# Binding a bacterial DUF3850 domain with a helical minibinder

The target was a bacterial protein containing DUF3850, a domain of unknown function.

Target sequence: MIHALKTEPAYFEASAAGIKGFEVRKNDRPYSPGDYVALNEWNGERYTGKCTLHKIVYILSDPEYCKEGYIILGLEPCAIRTRGEMQEPIPCNRGVPVYER

Starting binder, 86 residues: SEEELEEEVEVIRIIVNQVMSHLLELYEESPDEEVARELLDMSRELMRRYNDFLDNPEDEELKDSLLRFIIYIIEKVNEIVREMQQ

Folding the sequences together gives this model.
């Protein structure tokens, strides 16, 4: 599965830089080791369009260490990472870059 | 609701955009024609499934088909990048 999560800009930047390797989240969906997380930057009003992808490699759910109803996701970065600005003149289809041979 | 659907479409577009952008980057860096062809084939199939989803965003089967293919790409790219680092 891919779990899409809203992420505050400061946490997003830390995760994208490889400094922050975990997420503290409500256990409100079926997180499982081997699933993927898409961290989508959310500025409080809208998605900024930035995304970084991670694999769940560990889940801490012990109530001694986690607030009730919360878990900690241990994340490993995917080889697919945040790219810089999209380039033009690469053709776009519905806002997504495309390229031709 | 329409708002929830619109948000889901936006979230999926952002994920697809990230995956496509990185496939382009890897294509530019690809070490040989076989890797380059594989990257192009994945990007074409991703775009096809994304367009199908956009045409019928209420269709859960199209959404699931797109997301499963994104997972396939993520795993395949991990393999490609690992091999390039050997």
């Amino acid at each position: 599965m891919i779990h899409a999560l809203k992420t505050e800009p400061a946490y997003f930047e830390a995760s994208a830089a490889g400094i922050k390797g975990f997420e503290v989240r409500k256990n409100d969906r079926p997180y499982s080791p081997g699933d993927y997380v898409a961290l989508n930057e959310w500025n409080g009003e809208r998605y900024t369009g930035k995304c970084t992808l991670h694999k769940i490699v560990y889940i801490l759910s012990d109530p001694e260490y986690c607030k009730e109803g919360y878990i900690i996701l241990g994340l490993e970065p995917c080889a697919i990472r945040t790219r810089g600005e999209m380039q033009e003149p690469i053709p776009c289809n519905r806002g997504v870059p495309v390229y031709e041979r | 609701s329409e708002e929830e659907l619109e948000e889901e479409v936006e979230v999926i577009r952002i994920i697809v955009n990230q995956v496509m952008s990185h496939l382009l980057e890897l294509y530019e860096e690809s070490p040989d024609e076989e890797v380059a062809r594989e990257l192009l084939d994945m990007s074409r199939e991703l775009m096809r499934r994304y367009n199908d989803f956009l045409d019928n965003p209420e269709d859960e089967e199209l959404k699931d088909s797109l997301l499963r293919f994104i997972i396939y790409i993520i795993e395949k790219v991990n393999e490609i990048v690992r091999e390039m680092q050997q």

The site comprised a strand surface, including target Ile2, Lys6, Tyr36 and Leu53, and loops bearing Tyr47 and residues 78–92. The binder met it mainly through its first and third helices. All structures and binding effects described here were computed, and none is an experimental finding. Each candidate carried mutations made in the best design so far, called the parent, and was compared with it.

## The target's long loop and its surroundings

The first candidate had tryptophan in place of Met47 and leucine in place of Asn78, and modelling suggested unchanged binding. In the binder's second helix, Trp47 rested on target Cys92, whereas methionine had only grazed Pro97. Leu78 lost asparagine's hydrogen bond to the backbone of target Ala79, and the binder shifted. A gain may have offset a loss; neither mutation was kept.

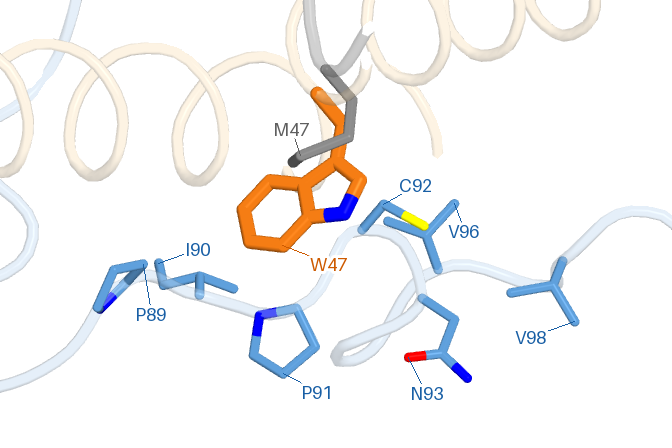
Tryptophan in place of Met47 near target Ile90, Cys92 and Val96, with the old side chain gray, the new one orange and target residues blue. Only one of the repeated predictions is pictured each time, with dashes for its possible hydrogen bonds; the text goes by what most predictions agree on, which may be fewer bonds.

With serine in place of Leu24, the binder was predicted to keep the parent's affinity. This first-helix leucine had packed against target Ile90 and Tyr99, while serine merely brushed Tyr99. That packing appeared dispensable, and the parent stood.

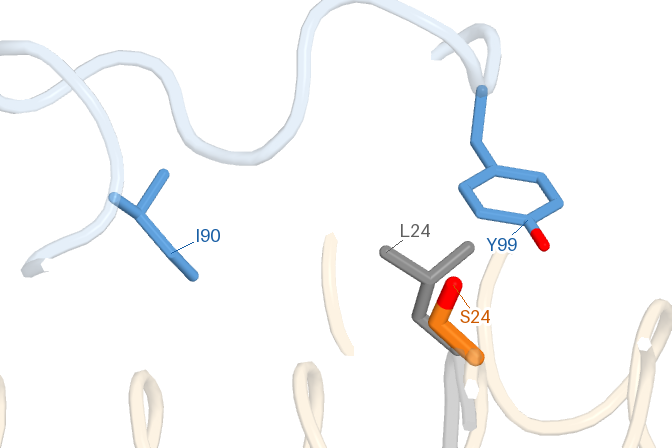
Serine in place of Leu24, with target Ile90 and Tyr99.

For methionine in place of Glu75, computed binding was far weaker. From the third helix, glutamate had packed on target Tyr36 and hydrogen-bonded to it. The candidate could not be placed reliably, plausibly because methionine is a poor partner for a tyrosine hydroxyl.

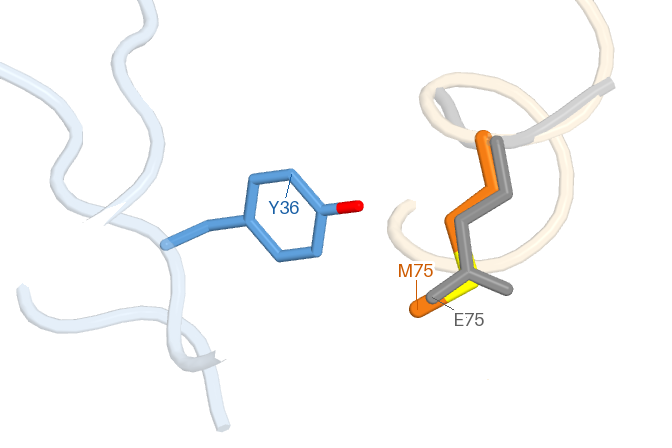
Methionine in place of Glu75 beside target Tyr36, with the variant overlaid on the parent's pose.

A candidate with leucine in place of Met20 and phenylalanine in place of His22 was predicted to bind more tightly. Leu20 packed on target Ile90, where methionine had only skimmed Pro97. Phe22 gave up histidine's hydrogen bonds to the backbone of target residues 79–81 but lay against Ala79, Ile80 and Arg83. Nonpolar packing seemed to suit this loop, although the two contributions were not separated. This candidate became the parent.

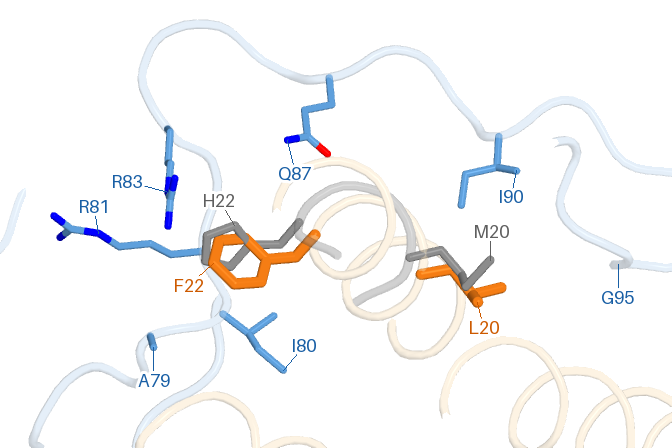
Leucine in place of Met20 and phenylalanine in place of His22, with target Ala79, Ile80, Arg83 and Ile90.

Histidine in place of Phe22, together with serine in place of Leu24, underperformed the parent in the predictions. His22 bonded to the backbone of target Arg81 but lacked the packing on Ala79 and Arg83. Ser24 still touched target Tyr99, although binder Ser43 lost its hydrogen bond to that residue. Since Ser24 had been neutral earlier, removing phenylalanine was the likelier cause.

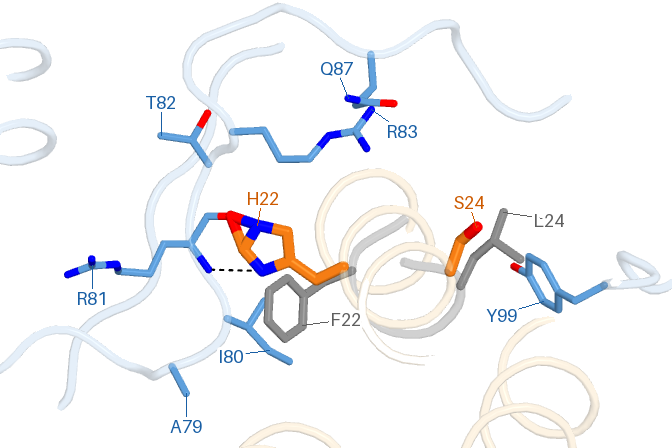
Histidine in place of Phe22 and serine in place of Leu24, with target Ile80, Arg81, Arg83 and Tyr99.

## Charged side chains and the second helix

With arginine in place of Glu7 and glutamine in place of Glu29, the binder probably bound far worse, according to the model. Glu7 had formed a salt bridge with target Lys6 and a hydrogen bond with Tyr47, while Glu29 had paired with target Arg83. No dependable pose emerged. Both ion pairs were removed and Arg7 might repel Lys6, but neither mutation was tested alone.

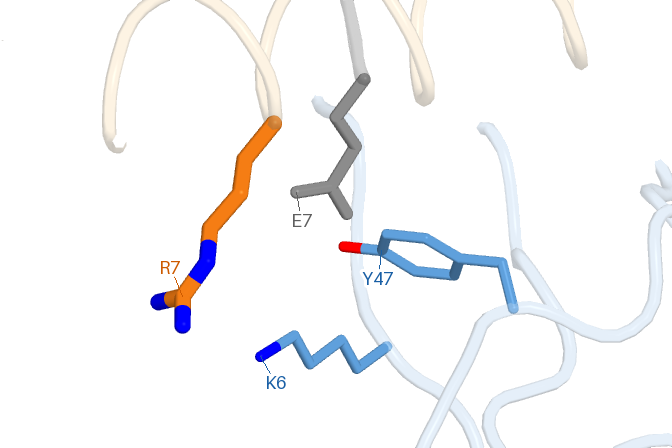
Arginine in place of Glu7, with target Lys6 and Tyr47.

Modelling arginine in place of Phe22 with isoleucine in place of Met47 suggested much poorer binding. Arg22 hydrogen-bonded to the backbone of target Ala79 but no longer packed on Arg83, whose charge it shared. Ile47 only grazed target residues 96–98, whereas methionine in this parent had packed on residues 95–97. The binder also shifted, and its Glu7 lost packing on target Tyr47. Either mutation could have been responsible.

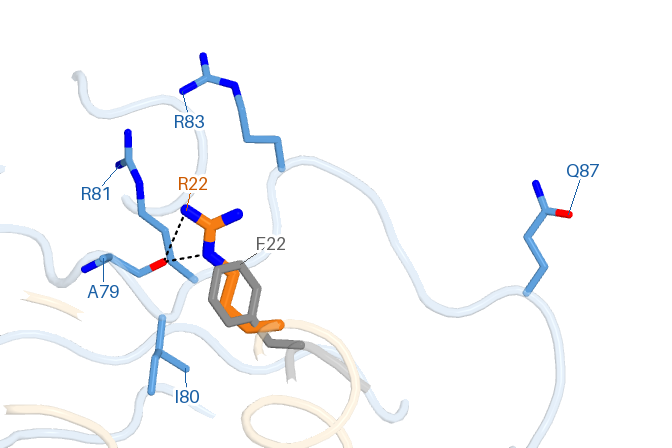
Arginine in place of Phe22, with target Ala79, Ile80 and Arg83.

Arginine in place of Met47, alone, was predicted to gain affinity. It made only glancing contact with target Ile90, Pro97 and Val98, and binder Tyr27, Leu40 and Ser43 lost their contacts with target Tyr99. The contacts did not explain the gain, but Arg47 was carried forward.

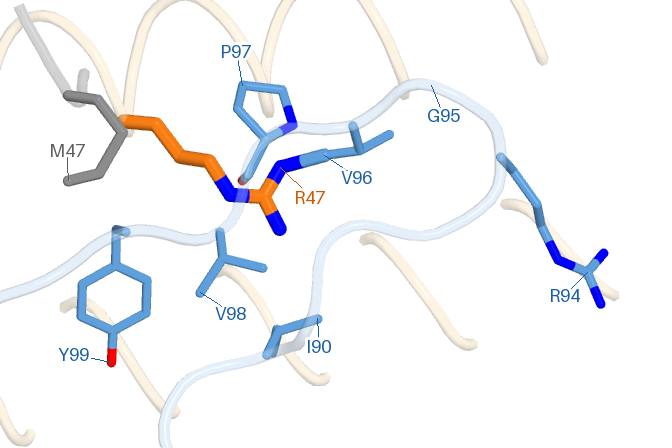
Arginine in place of Met47, with target Ile90 and residues 94–99.

## The target's amino terminus and the strand surface

For histidine in place of Leu54 and glutamate in place of Leu67, computed binding was stronger than the parent's. Neither residue at position 54 touched the target consistently. In the third helix, Leu67 had hardly reached target Ile2, whereas Glu67 packed on Met1 and Ile2 and hydrogen-bonded to the Ile2 backbone. Binder Arg13 also gained a backbone hydrogen bond to target Ile90 and packing on Ile90 and Cys92. These contacts offered a plausible explanation without isolating either mutation, and both entered the parent.

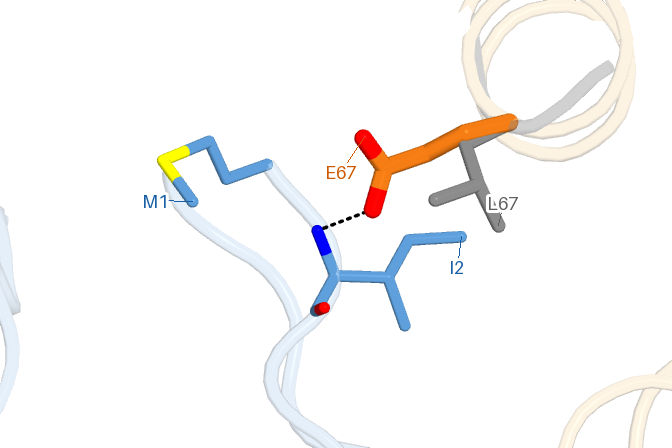
Glutamate in place of Leu67, with target Met1 and Ile2.

The candidate with lysine in place of Arg47 was predicted to bind about as tightly as its parent. By now arginine had no stable target contact, and lysine made none either. Binder Gln18 lost its hydrogen bond to the backbone of target Arg81 at no evident cost. Arginine was retained.

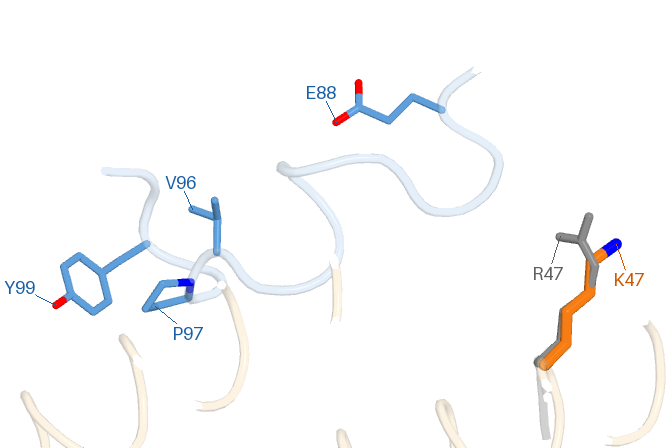
Lysine in place of Arg47, with target Glu88, Val96, Pro97 and Tyr99.

Phenylalanine in place of Ile74 fell short of the parent in predicted binding. Isoleucine had sat against target Tyr36, Leu53 and Cys78; the ring reached Ile2 and Ile80 but left Cys78. Binder Glu75 lost its hydrogen bond to Tyr36, and binder Asn78 and Val81 lost their hold on Ala79. The extra bulk may have levered the third helix away.

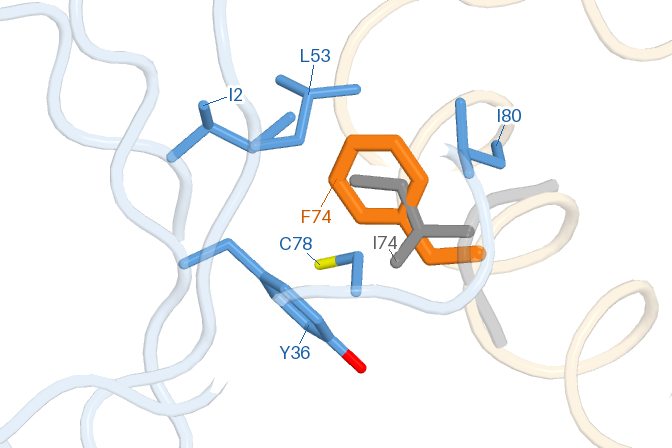
Phenylalanine in place of Ile74, with target Ile2, Tyr36, Leu53, Cys78 and Ile80.

With glutamine in place of Glu67, modelled binding was probably about equal. Glutamine kept the packing on target Ile2 but lost the backbone hydrogen bond and the contact with Met1. Neither those contacts nor the negative charge therefore seemed essential. Glu67 stayed.

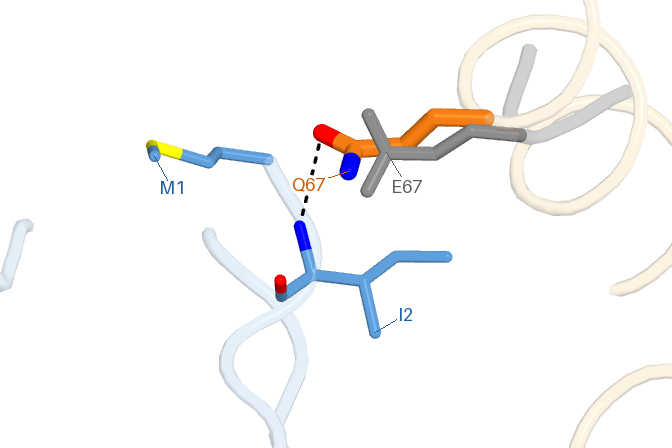
Glutamine in place of Glu67, with target Met1 and Ile2.

## The packing faces of the first and third helices

Calculations on phenylalanine in place of Glu7 with tyrosine in place of Leu20 suggested poorer binding. Phe7 only brushed target Trp42 and Tyr47, forfeiting the salt bridge to Lys6 and the hydrogen bond to Tyr47. Tyr20 left target Ile90 for faint contact with Val96 and Pro97, and binder Arg13 released Ile90 and Cys92. Both mutations removed contacts, so the loss could not be assigned to one.

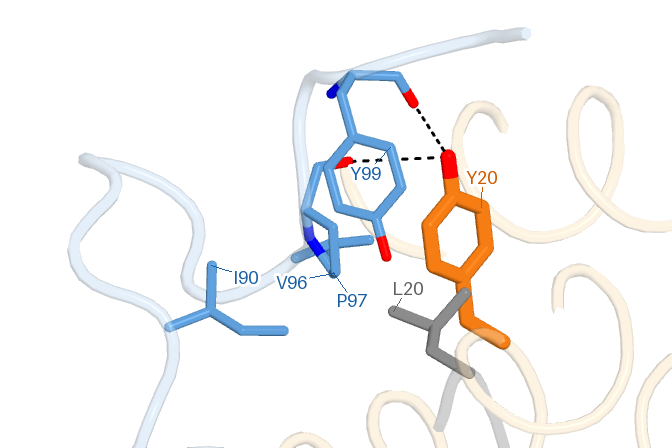
Tyrosine in place of Leu20, with target Ile90, Val96, Pro97 and Tyr99.

Tyrosine in place of Ile14 was expected to lose affinity. Both side chains packed on target Tyr47 and Gly49, but binder Arg13 again lost Ile90 and Cys92. The larger ring may have disturbed its neighbour while adding no partners of its own.

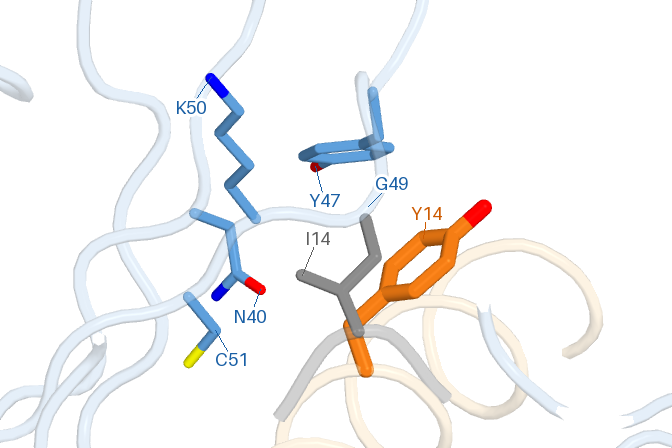
Tyrosine in place of Ile14, with target Asn40, Tyr47, Gly49 and Cys51.

For valine in place of Ile73, computed binding was on par with the parent's. Isoleucine had scarcely reached target Ile80, and valine had no lasting contact, so little appeared to be at stake. The parent was unchanged.

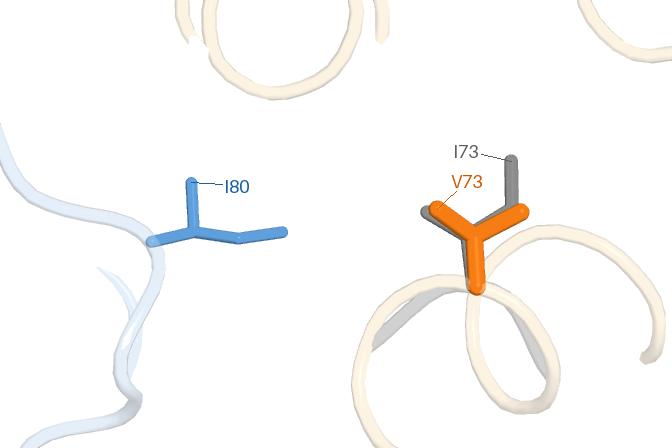
Valine in place of Ile73, with target Ile80.

A candidate with lysine in place of Arg47 and proline in place of Ile70 was predicted to bind far less tightly. Lys47 remained clear of the target, and Pro70 still packed on target Ile2, but binder Glu67 lost its packing and hydrogen bond there. Because lysine alone had been neutral, proline was the probable cause. It lacks the backbone amide hydrogen that helices rely on and may have distorted the third helix.

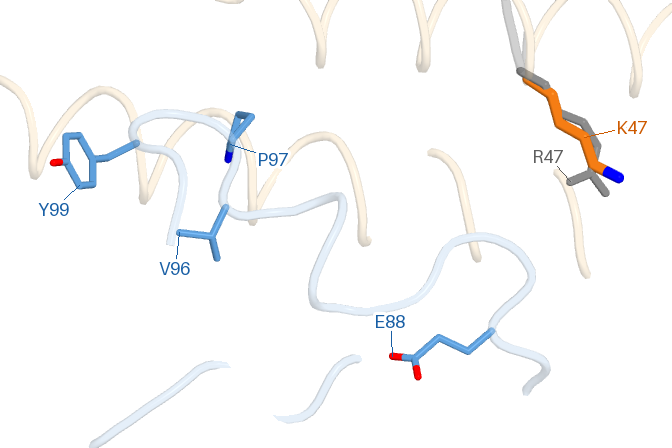
Lysine in place of Arg47, with target Glu88, Val96, Pro97 and Tyr99.

Tryptophan in place of Arg44, combined with alanine in place of Ile74, underperformed the parent in the model. Trp44 found target Cys92, where arginine had made no regular contact. Ala74 lost target Leu53 and only skimmed Tyr36, Cys78 and Ile80, while binder Glu67 lost its hydrogen bond to Ile2. Underfilling this hydrophobic patch was a likely, though unisolated, explanation.

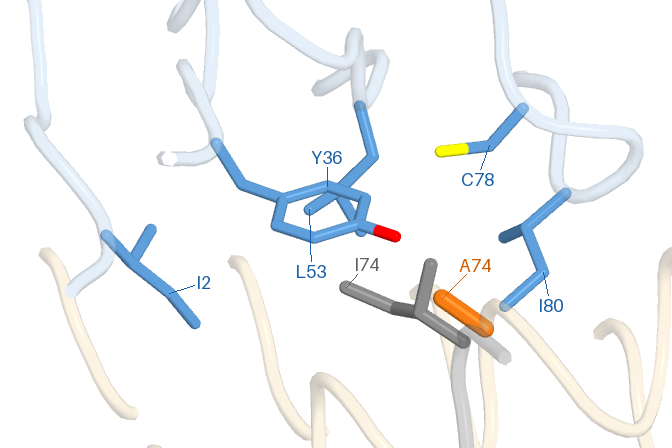
Alanine in place of Ile74, with target Ile2, Tyr36, Leu53, Cys78 and Ile80.

## The resulting interface

The best design overall carried Leu20, Phe22, Arg47, His54 and Glu67. It was predicted to bind far better than the starting binder, through a confidently modelled interface.

Final sequence: SEEELEEEVEVIRIIVNQVLSFLLELYEESPDEEVARELLDMSRELRRRYNDFHDNPEDEELKDSLERFIIYIIEKVNEIVREMQQ

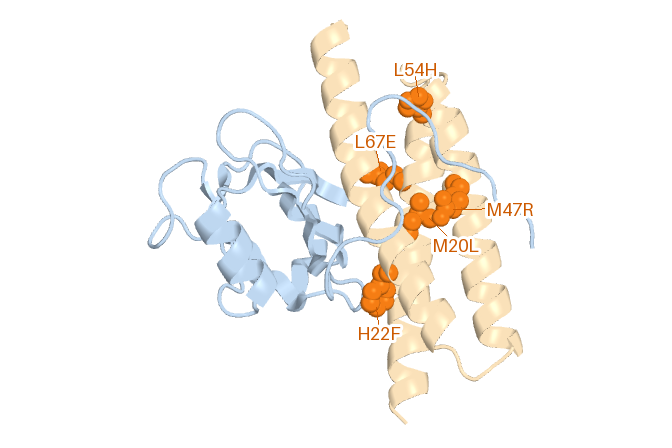
The whole final complex, with the target pale blue, the binder pale orange and side chains that differ from the start as orange spheres.

The predictions favored closely fitted nonpolar side chains on the binder: phenylalanine at 22 against target residues 79–83, leucine at 20 on Ile90, isoleucine at 14 on Tyr47 and Gly49, and isoleucine at 74 on Tyr36, Leu53 and Cys78. Among polar residues, they most clearly favored Glu75 facing target Tyr36. They also supported keeping Glu7 at target Lys6, Glu29 at Arg83 and Arg13 at Ile90, though none was mutated alone. Position 67 accepted glutamate or glutamine beside target Ile2, position 47 accepted arginine or lysine, and positions 24 and 73 tolerated smaller residues. The predictions argued against aromatic bulk at 14 or 74, methionine at 75 and proline at 70, and less directly against alanine at 74, histidine or arginine at 22, and loss of the acid at 7.